# Design review: a minibinder for an Algoriphagus glyoxalase superfamily protein

The starting design is a 64-residue, three-helix minibinder that lies across the β-strands of a glyoxalase superfamily protein from Algoriphagus.

Starting binder: SMRRMTPEEHARFLDFVQNGGEEEEVFRFMKSVFGDSLSDEEIRKDVKIILNLSERVQAERAAQ

Target: MITDHRVIPILKVFDVIRAKEFYVDVMGFKVEWERGSDEKSTIYMILSYEHILLYFTAYDDEVSSVSSVFIEFSGLKDYHEFLMKRKVGYMFEDPNMTPWKSLSMEVIDPFGNKLLFCEPFSG

The binder's opening loop runs alongside target Y44 and Y59, and helix 1 covers a hydrophobic patch of target I8, I10, I46 and Y55. Helices 2 and 3 gather around target W33 and R35, with helix 3 continuing past target E32 to H51. All structures and binding outcomes here are computational estimates, and none has been measured.

Each variant is compared with the parent sequence, the best design so far.

## 1. F13→Y + E60→M

Binder F13 sits among target W33, I46 and Y55, while binder E60 hydrogen-bonds to target H51. The pair of replacements is predicted to impair binding. Tyrosine keeps the same neighbors, but methionine touches H51 without the hydrogen bond. Either that loss or a hydroxyl in a hydrophobic site could be responsible.

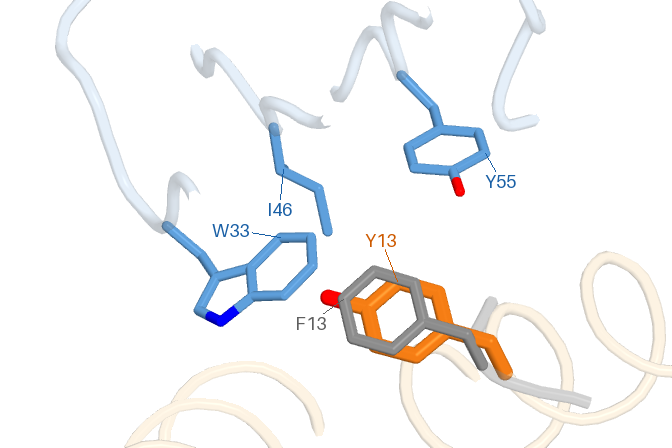
Binder F13→Y beside target W33, I46 and Y55, with the old side chain gray, the new one orange and target residues blue. The close-ups each come from a single predicted structure, whose polar contacts are dashed; a bond that most other predictions lack is treated as absent in the text.

## 2. M30→I + R56→K

Binder M30 grazes target W33, and binder R56 forms a salt bridge with target E32, near target K30. Predicted affinity falls. Lysine preserves the bridge, but isoleucine makes no consistent contact, and binder I50 loses touch with W33. The branched side chain may disturb packing between the helices.

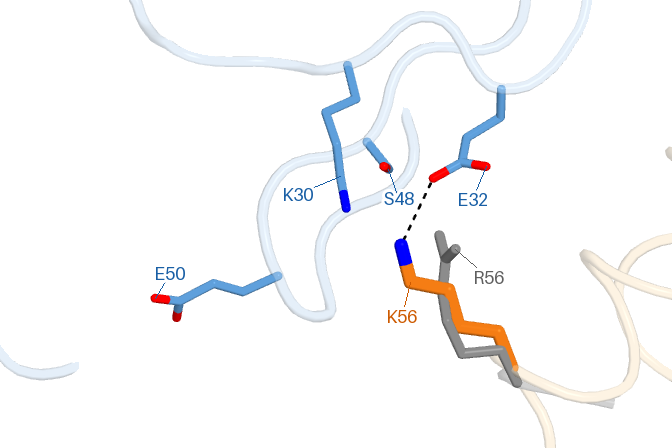
Binder R56→K with target K30, E32, S48 and E50.

## 3. F13→Y + L14→M + L53→S

Binder F13 and L14 cover the patch around target Y55, and binder L53 rests on target E32 and I46. The predicted effect is strongly negative. No reliable binding arrangement emerges, so new contacts cannot be read. Serine removes hydrophobic surface, a plausible cost that cannot be separated from the other replacements.

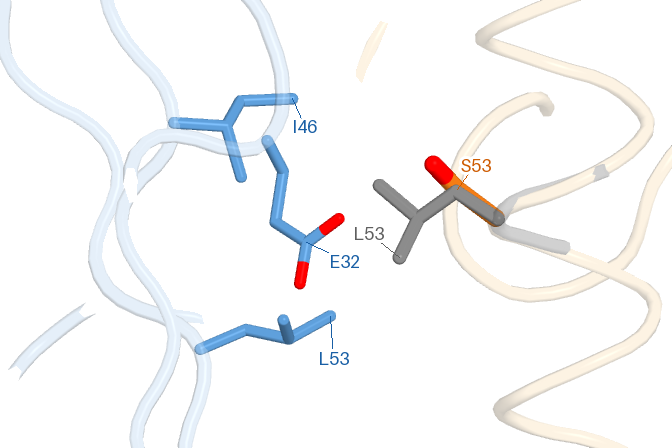
Binder L53→S, overlaid on the parent's pose, with target E32, I46 and L53.

## 4. M2→I + L14→I

Binder M2 lies along target R35, G36 and S37, with a backbone hydrogen bond to target Y59. Binder L14 contacts target I8, I10 and Y55. This variant is predicted to improve binding and becomes the parent sequence.

Binder I2 trades S37 and Y59 for target I43 and Y44, while I14 keeps leucine's partners. The hydrogen bond to target Y55 passes from binder H10 to Q18. Isoleucine may fit these hydrophobic surfaces better, though neither replacement is tested alone.

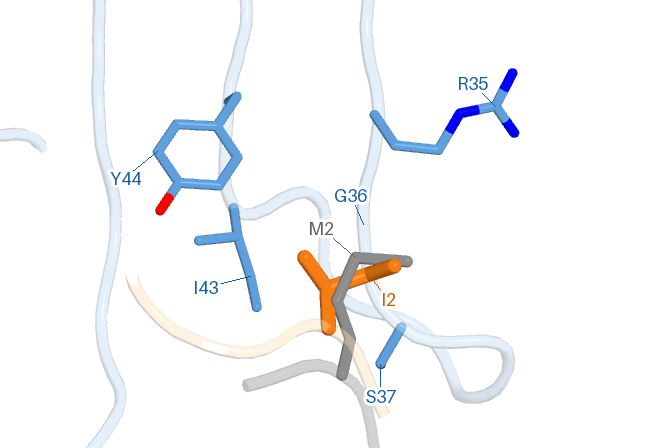
Binder M2→I with target R35, G36, S37, I43 and Y44.

## 5. R3→G + F34→M

Binder R3 only brushes target Y44, whereas F34 in helix 2 presses against target W33 and R35. The combination is computed to be highly unfavorable. Methionine reaches both partners and Y44 as well, so its contacts offer little explanation. The site may prefer a flat ring, or glycine may loosen the opening loop.

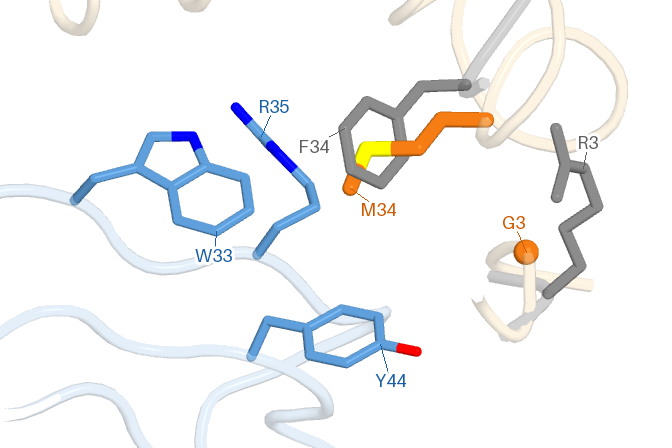
Binder R3→G + F34→M near target W33, R35 and Y44.

## 6. S1→A + L38→F + R56→F

Binder S1 touches target S37, binder L38 leans on target R35, and binder R56 pairs with target E32. Predicted affinity falls sharply. Binder F38 still meets R35, but A1 recedes from S37 and F56 merely skims target E50. Leaving E32 without its positive partner is a likely contributor.

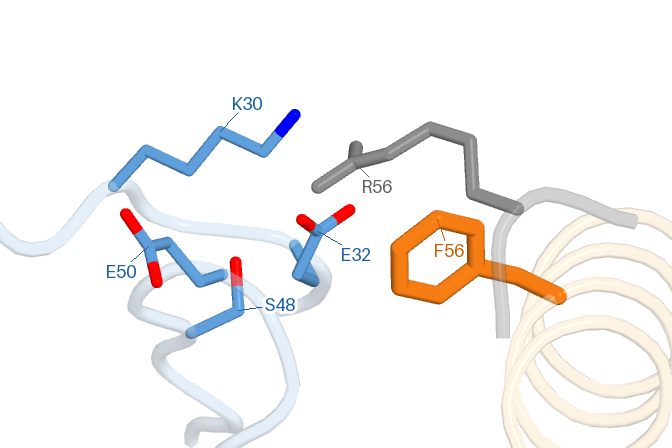
Binder R56→F beside target K30, E32, S48 and E50.

## 7. F13→R + I50→L

Binder F13 and I50 both contact target W33, and F13 also reaches target I46. These replacements are predicted to diminish binding greatly, and the binder can no longer be placed with confidence. Burying arginine's charge among hydrophobic side chains is the more obvious suspect, although leucine could contribute.

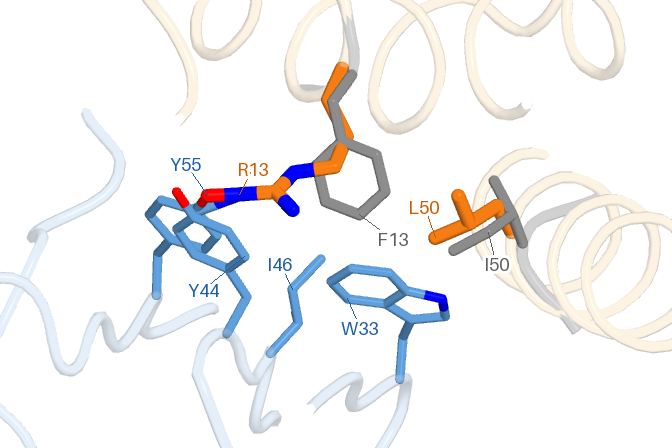
Binder F13→R + I50→L with target W33, Y44, I46 and Y55.

## 8. F13→Y + L38→G

Binder F13 lies against target W33 and I46, and binder L38 covers target R35 from a loop. The predicted effect is strongly negative. Tyrosine retains its neighbors and adds target Y55, while glycine hardly reaches R35. Lost packing and a more flexible loop may compound any cost of the hydroxyl.

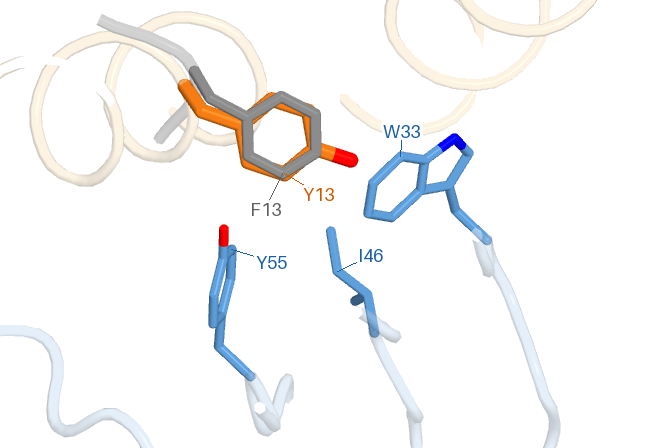
Binder F13→Y among target W33, I46 and Y55.

## 9. R4→P + F34→M + L38→V

Binder R4 rests on target Y59 and forms salt bridges with target D61 and E62. Binder F34 and L38 flank target R35, with F34 also on target W33. The variant is computed to be unfavorable. Contact with Y59 and R35 survives, but proline cannot form the bridges and methionine leaves W33. Either loss could matter.

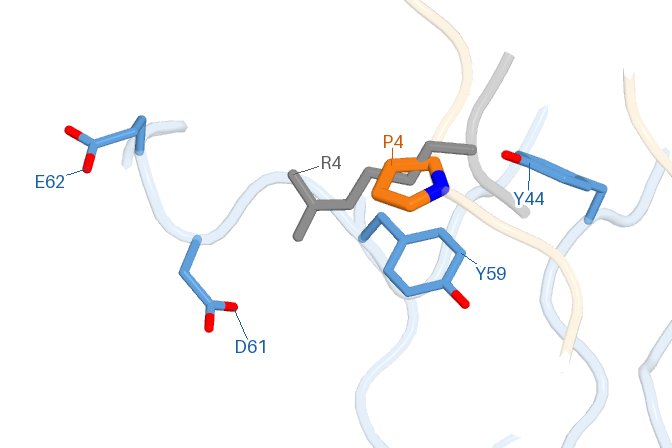
Binder R4→P with target Y44, Y59, D61 and E62.

## 10. M5→R + D46→T

Binder M5 holds target Y44 through packing and a backbone hydrogen bond. Binder D46 hydrogen-bonds to target W33 and pairs with target R35. Predicted affinity falls steeply, and no dependable complex is obtained. Removing an acid and adding a base near R35 may spoil the local charge match.

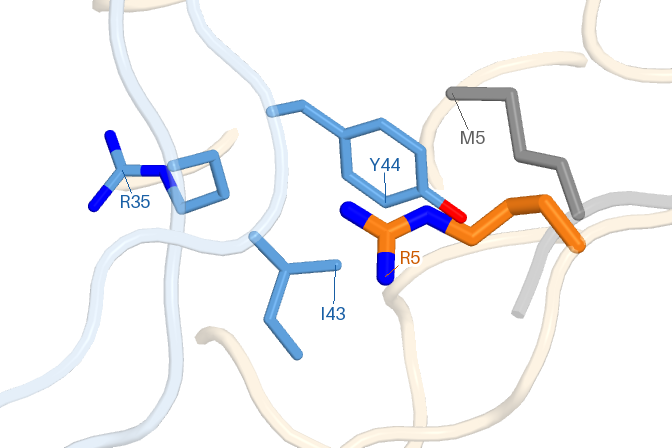
Binder M5→R, overlaid on the parent's pose, with target R35, I43 and Y44.

## 11. D46→H + I49→K

Binder D46 links target W33 and R35, and binder I49 lies against the same tryptophan. The pair is predicted to impair binding severely. Histidine keeps a hydrogen bond to W33 but loses the salt bridge, while lysine still touches the ring. A more positive surface probably suits the neighborhood of R35 poorly.

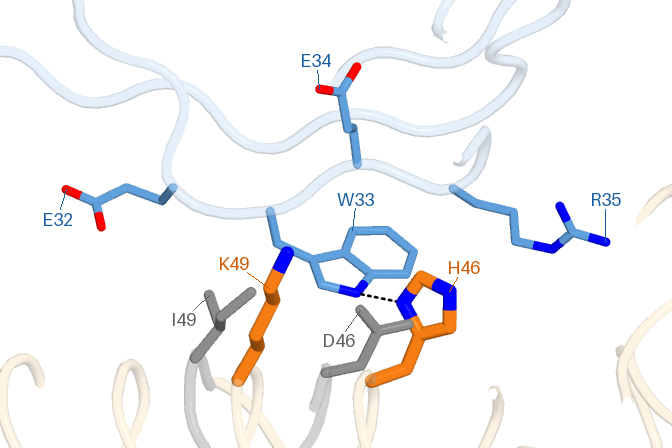
Binder D46→H + I49→K beside target E32, W33, E34 and R35.

## 12. R4→P + Q18→Y

Binder R4 pairs with target D61 and E62, while binder Q18 touches target I8 and hydrogen-bonds to target Y55. The predicted effect is negative. Tyrosine spreads over target R6, I8 and L53, but glutamine's hydrogen bond and arginine's bridges are gone. The added packing apparently does not compensate.

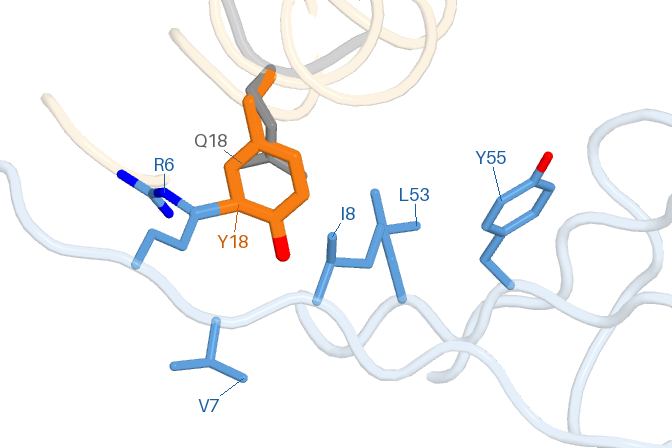
Binder Q18→Y with target R6, V7, I8, L53 and Y55.

## 13. F13→I + F34→L + L38→F

Binder F13 and F34 both lie against target W33, with binder L38 nearby on target R35. This set is computed to be very unfavorable and leaves the binder's placement uncertain. The replacements are all hydrophobic, which suggests that shape or aromatic character also matters around W33.

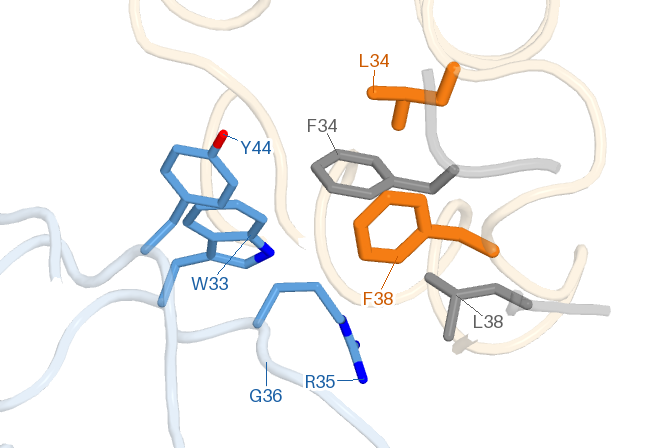
Binder F34→L + L38→F, overlaid on the parent's pose, with target W33, R35, G36 and Y44.

## 14. L38→F + R61→K

Binder L38 contacts target R35, and binder R61 lies against target R6 despite their like charges. Predicted affinity falls. Phenylalanine stays on R35, while lysine remains near R6 but no longer packs against it. Repulsion without that packing, or extra bulk in the loop, may account for the decline.

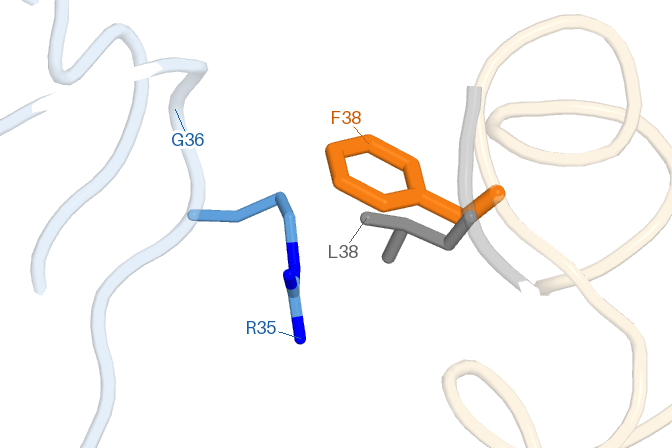
Binder L38→F next to target R35 and G36.

## 15. A11→E + Q18→E + E60→Y

Binder A11 has no regular target partner, Q18 contacts target I8 and Y55, and binder E60 touches target H51. The variant is predicted to boost binding, and all its replacements pass into the parent sequence.

Binder E18 lies against target V7 and I8 and hydrogen-bonds to the I8 backbone, while binder H10 regains its bond to target Y55. Binder Y60 rests on H51, and E11 stays off the interface. A carboxylate suits an exposed backbone NH, and an aromatic ring suits histidine, so either could help, but their contributions are not separated.

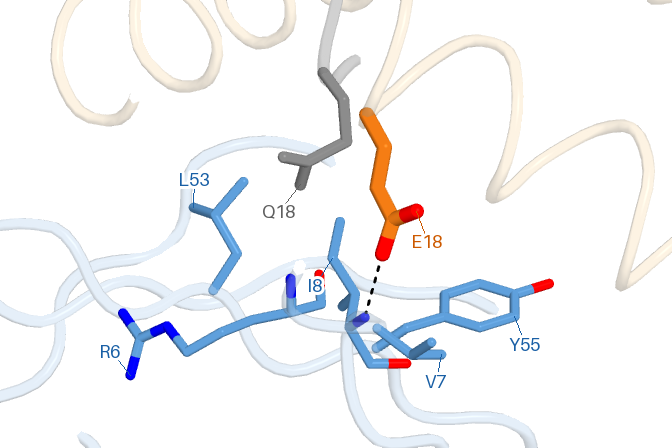
Binder Q18→E with target R6, V7, I8, L53 and Y55.

## 16. M5→Q + E42→I + R61→K

Binder M5 sits on target Y44. Binder E42 and R61 make only glancing contact, with target R35 and target D4 to R6 respectively. The combination is computed to be unfavorable. Glutamine keeps the packing and backbone bond, isoleucine remains peripheral, and lysine loses steady contact. These small shifts explain little, though Y44 may prefer a less polar neighbor.

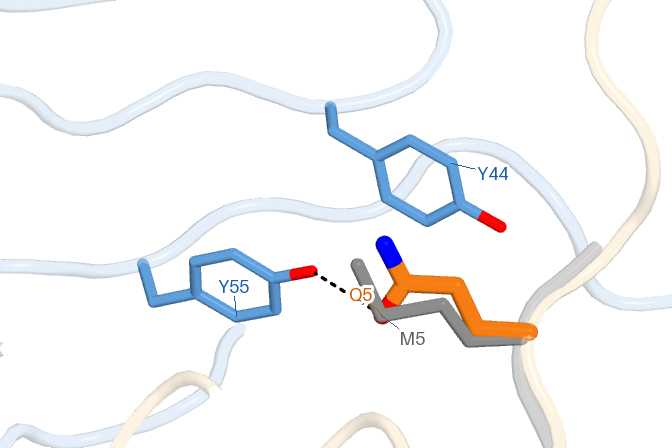
Binder M5→Q beside target Y44 and Y55.

## 17. F13→Y + Y60→I

Binder F13 nestles among target W33, I46 and Y55, and binder Y60 meets target H51. The replacements are predicted to diminish binding. Both new residues keep those partners, but binder R3 and F34 lose their contacts with target Y44. Every variant carrying F13→Y is predicted to bind less well, suggesting a cost for the hydroxyl, although it never appears alone.

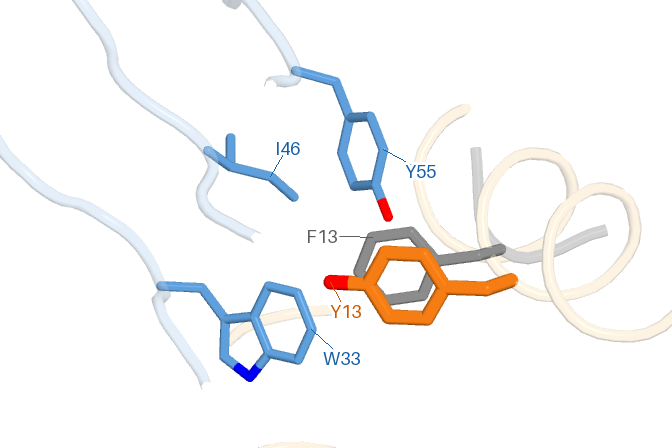
Binder F13→Y against target W33, I46 and Y55.

## 18. V17→I + E18→M + F34→Y

Binder V17 touches target I8 and I46, binder E18 bonds to the I8 backbone, and binder F34 contacts target W33 and Y44. The predicted effect is negative. Isoleucine loses I46, methionine loses the hydrogen bond, and tyrosine withdraws from W33. New bonds from the opening loop to target G36 and S37 seem insufficient to offset this.

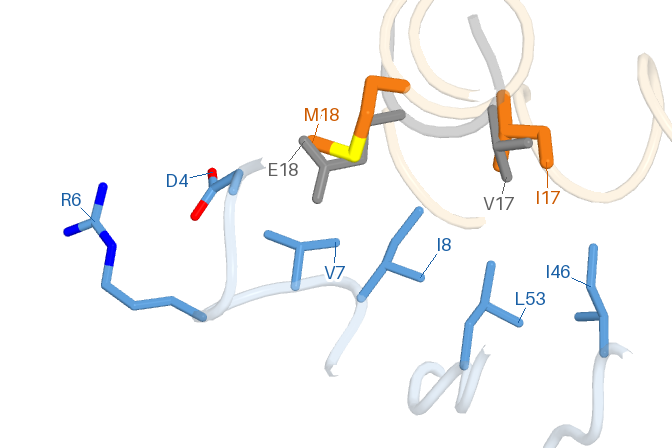
Binder V17→I + E18→M with target R6, V7, I8 and I46.

## 19. F34→Q + D46→N

Binder F34 and D46 both engage target W33, and D46 also forms the salt bridge to target R35. Predicted affinity falls a long way, with no trustworthy pose to inspect. Asparagine is close to aspartate in shape but uncharged, and glutamine removes an aromatic ring, so charge pairing and packing probably both suffer.

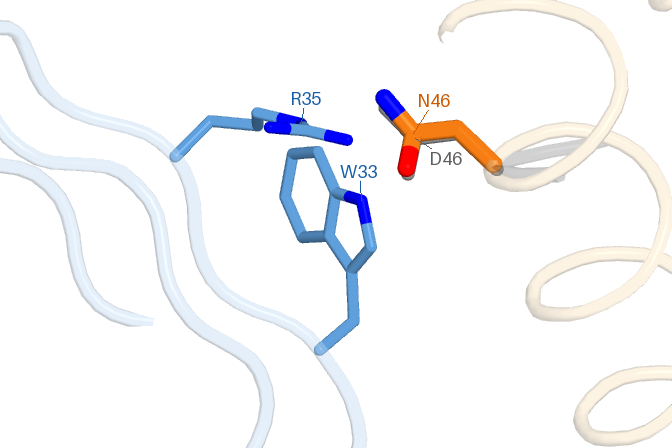
Binder D46→N, overlaid on the parent's pose, with target W33 and R35.

## The resulting design

The best design is variant 15, which carries M2→I + A11→E + L14→I + Q18→E + E60→Y relative to the start. It is predicted to bind far better than the starting design, and its interface is modelled with confidence.

Final binder: SIRRMTPEEHERFIDFVENGGEEEEVFRFMKSVFGDSLSDEEIRKDVKIILNLSERVQAYRAAQ

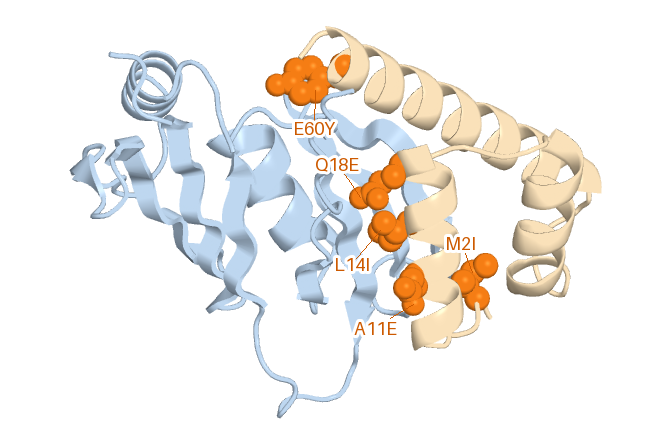
The whole final complex, with the target pale blue, the binder pale orange and side chains that differ from the start as orange spheres.

## What this target wants from a binder

Because replacements always come in groups, preferences at single positions are inferences. The predictions favor a hydrophobic enclosure for target W33, made of phenylalanine at binder positions 13 and 34 and isoleucine at 49. Beside it, binder D46 bonds to W33 and balances target R35, which binder L38 covers. Aliphatic binder I14, V17 and L53 extend the packing across target I8, I10 and I46, and binder H10 hydrogen-bonds to target Y55.

At the edges, the predictions favor nonpolar binder I2 and M5 against target Y44, an acceptor such as binder E18 at the target I8 backbone, and aromatic binder Y60 on target H51. They also support keeping binder R4 by target Y59 and its acidic neighbors, and binder R56 opposite target E32.

The predictions argue against adding polarity or changing shape at binder positions 13 and 34, resizing binder L38, or making binder L53 small and polar. They also argue against removing the negative charge at binder position 46, since every variant that does so shows a large predicted loss.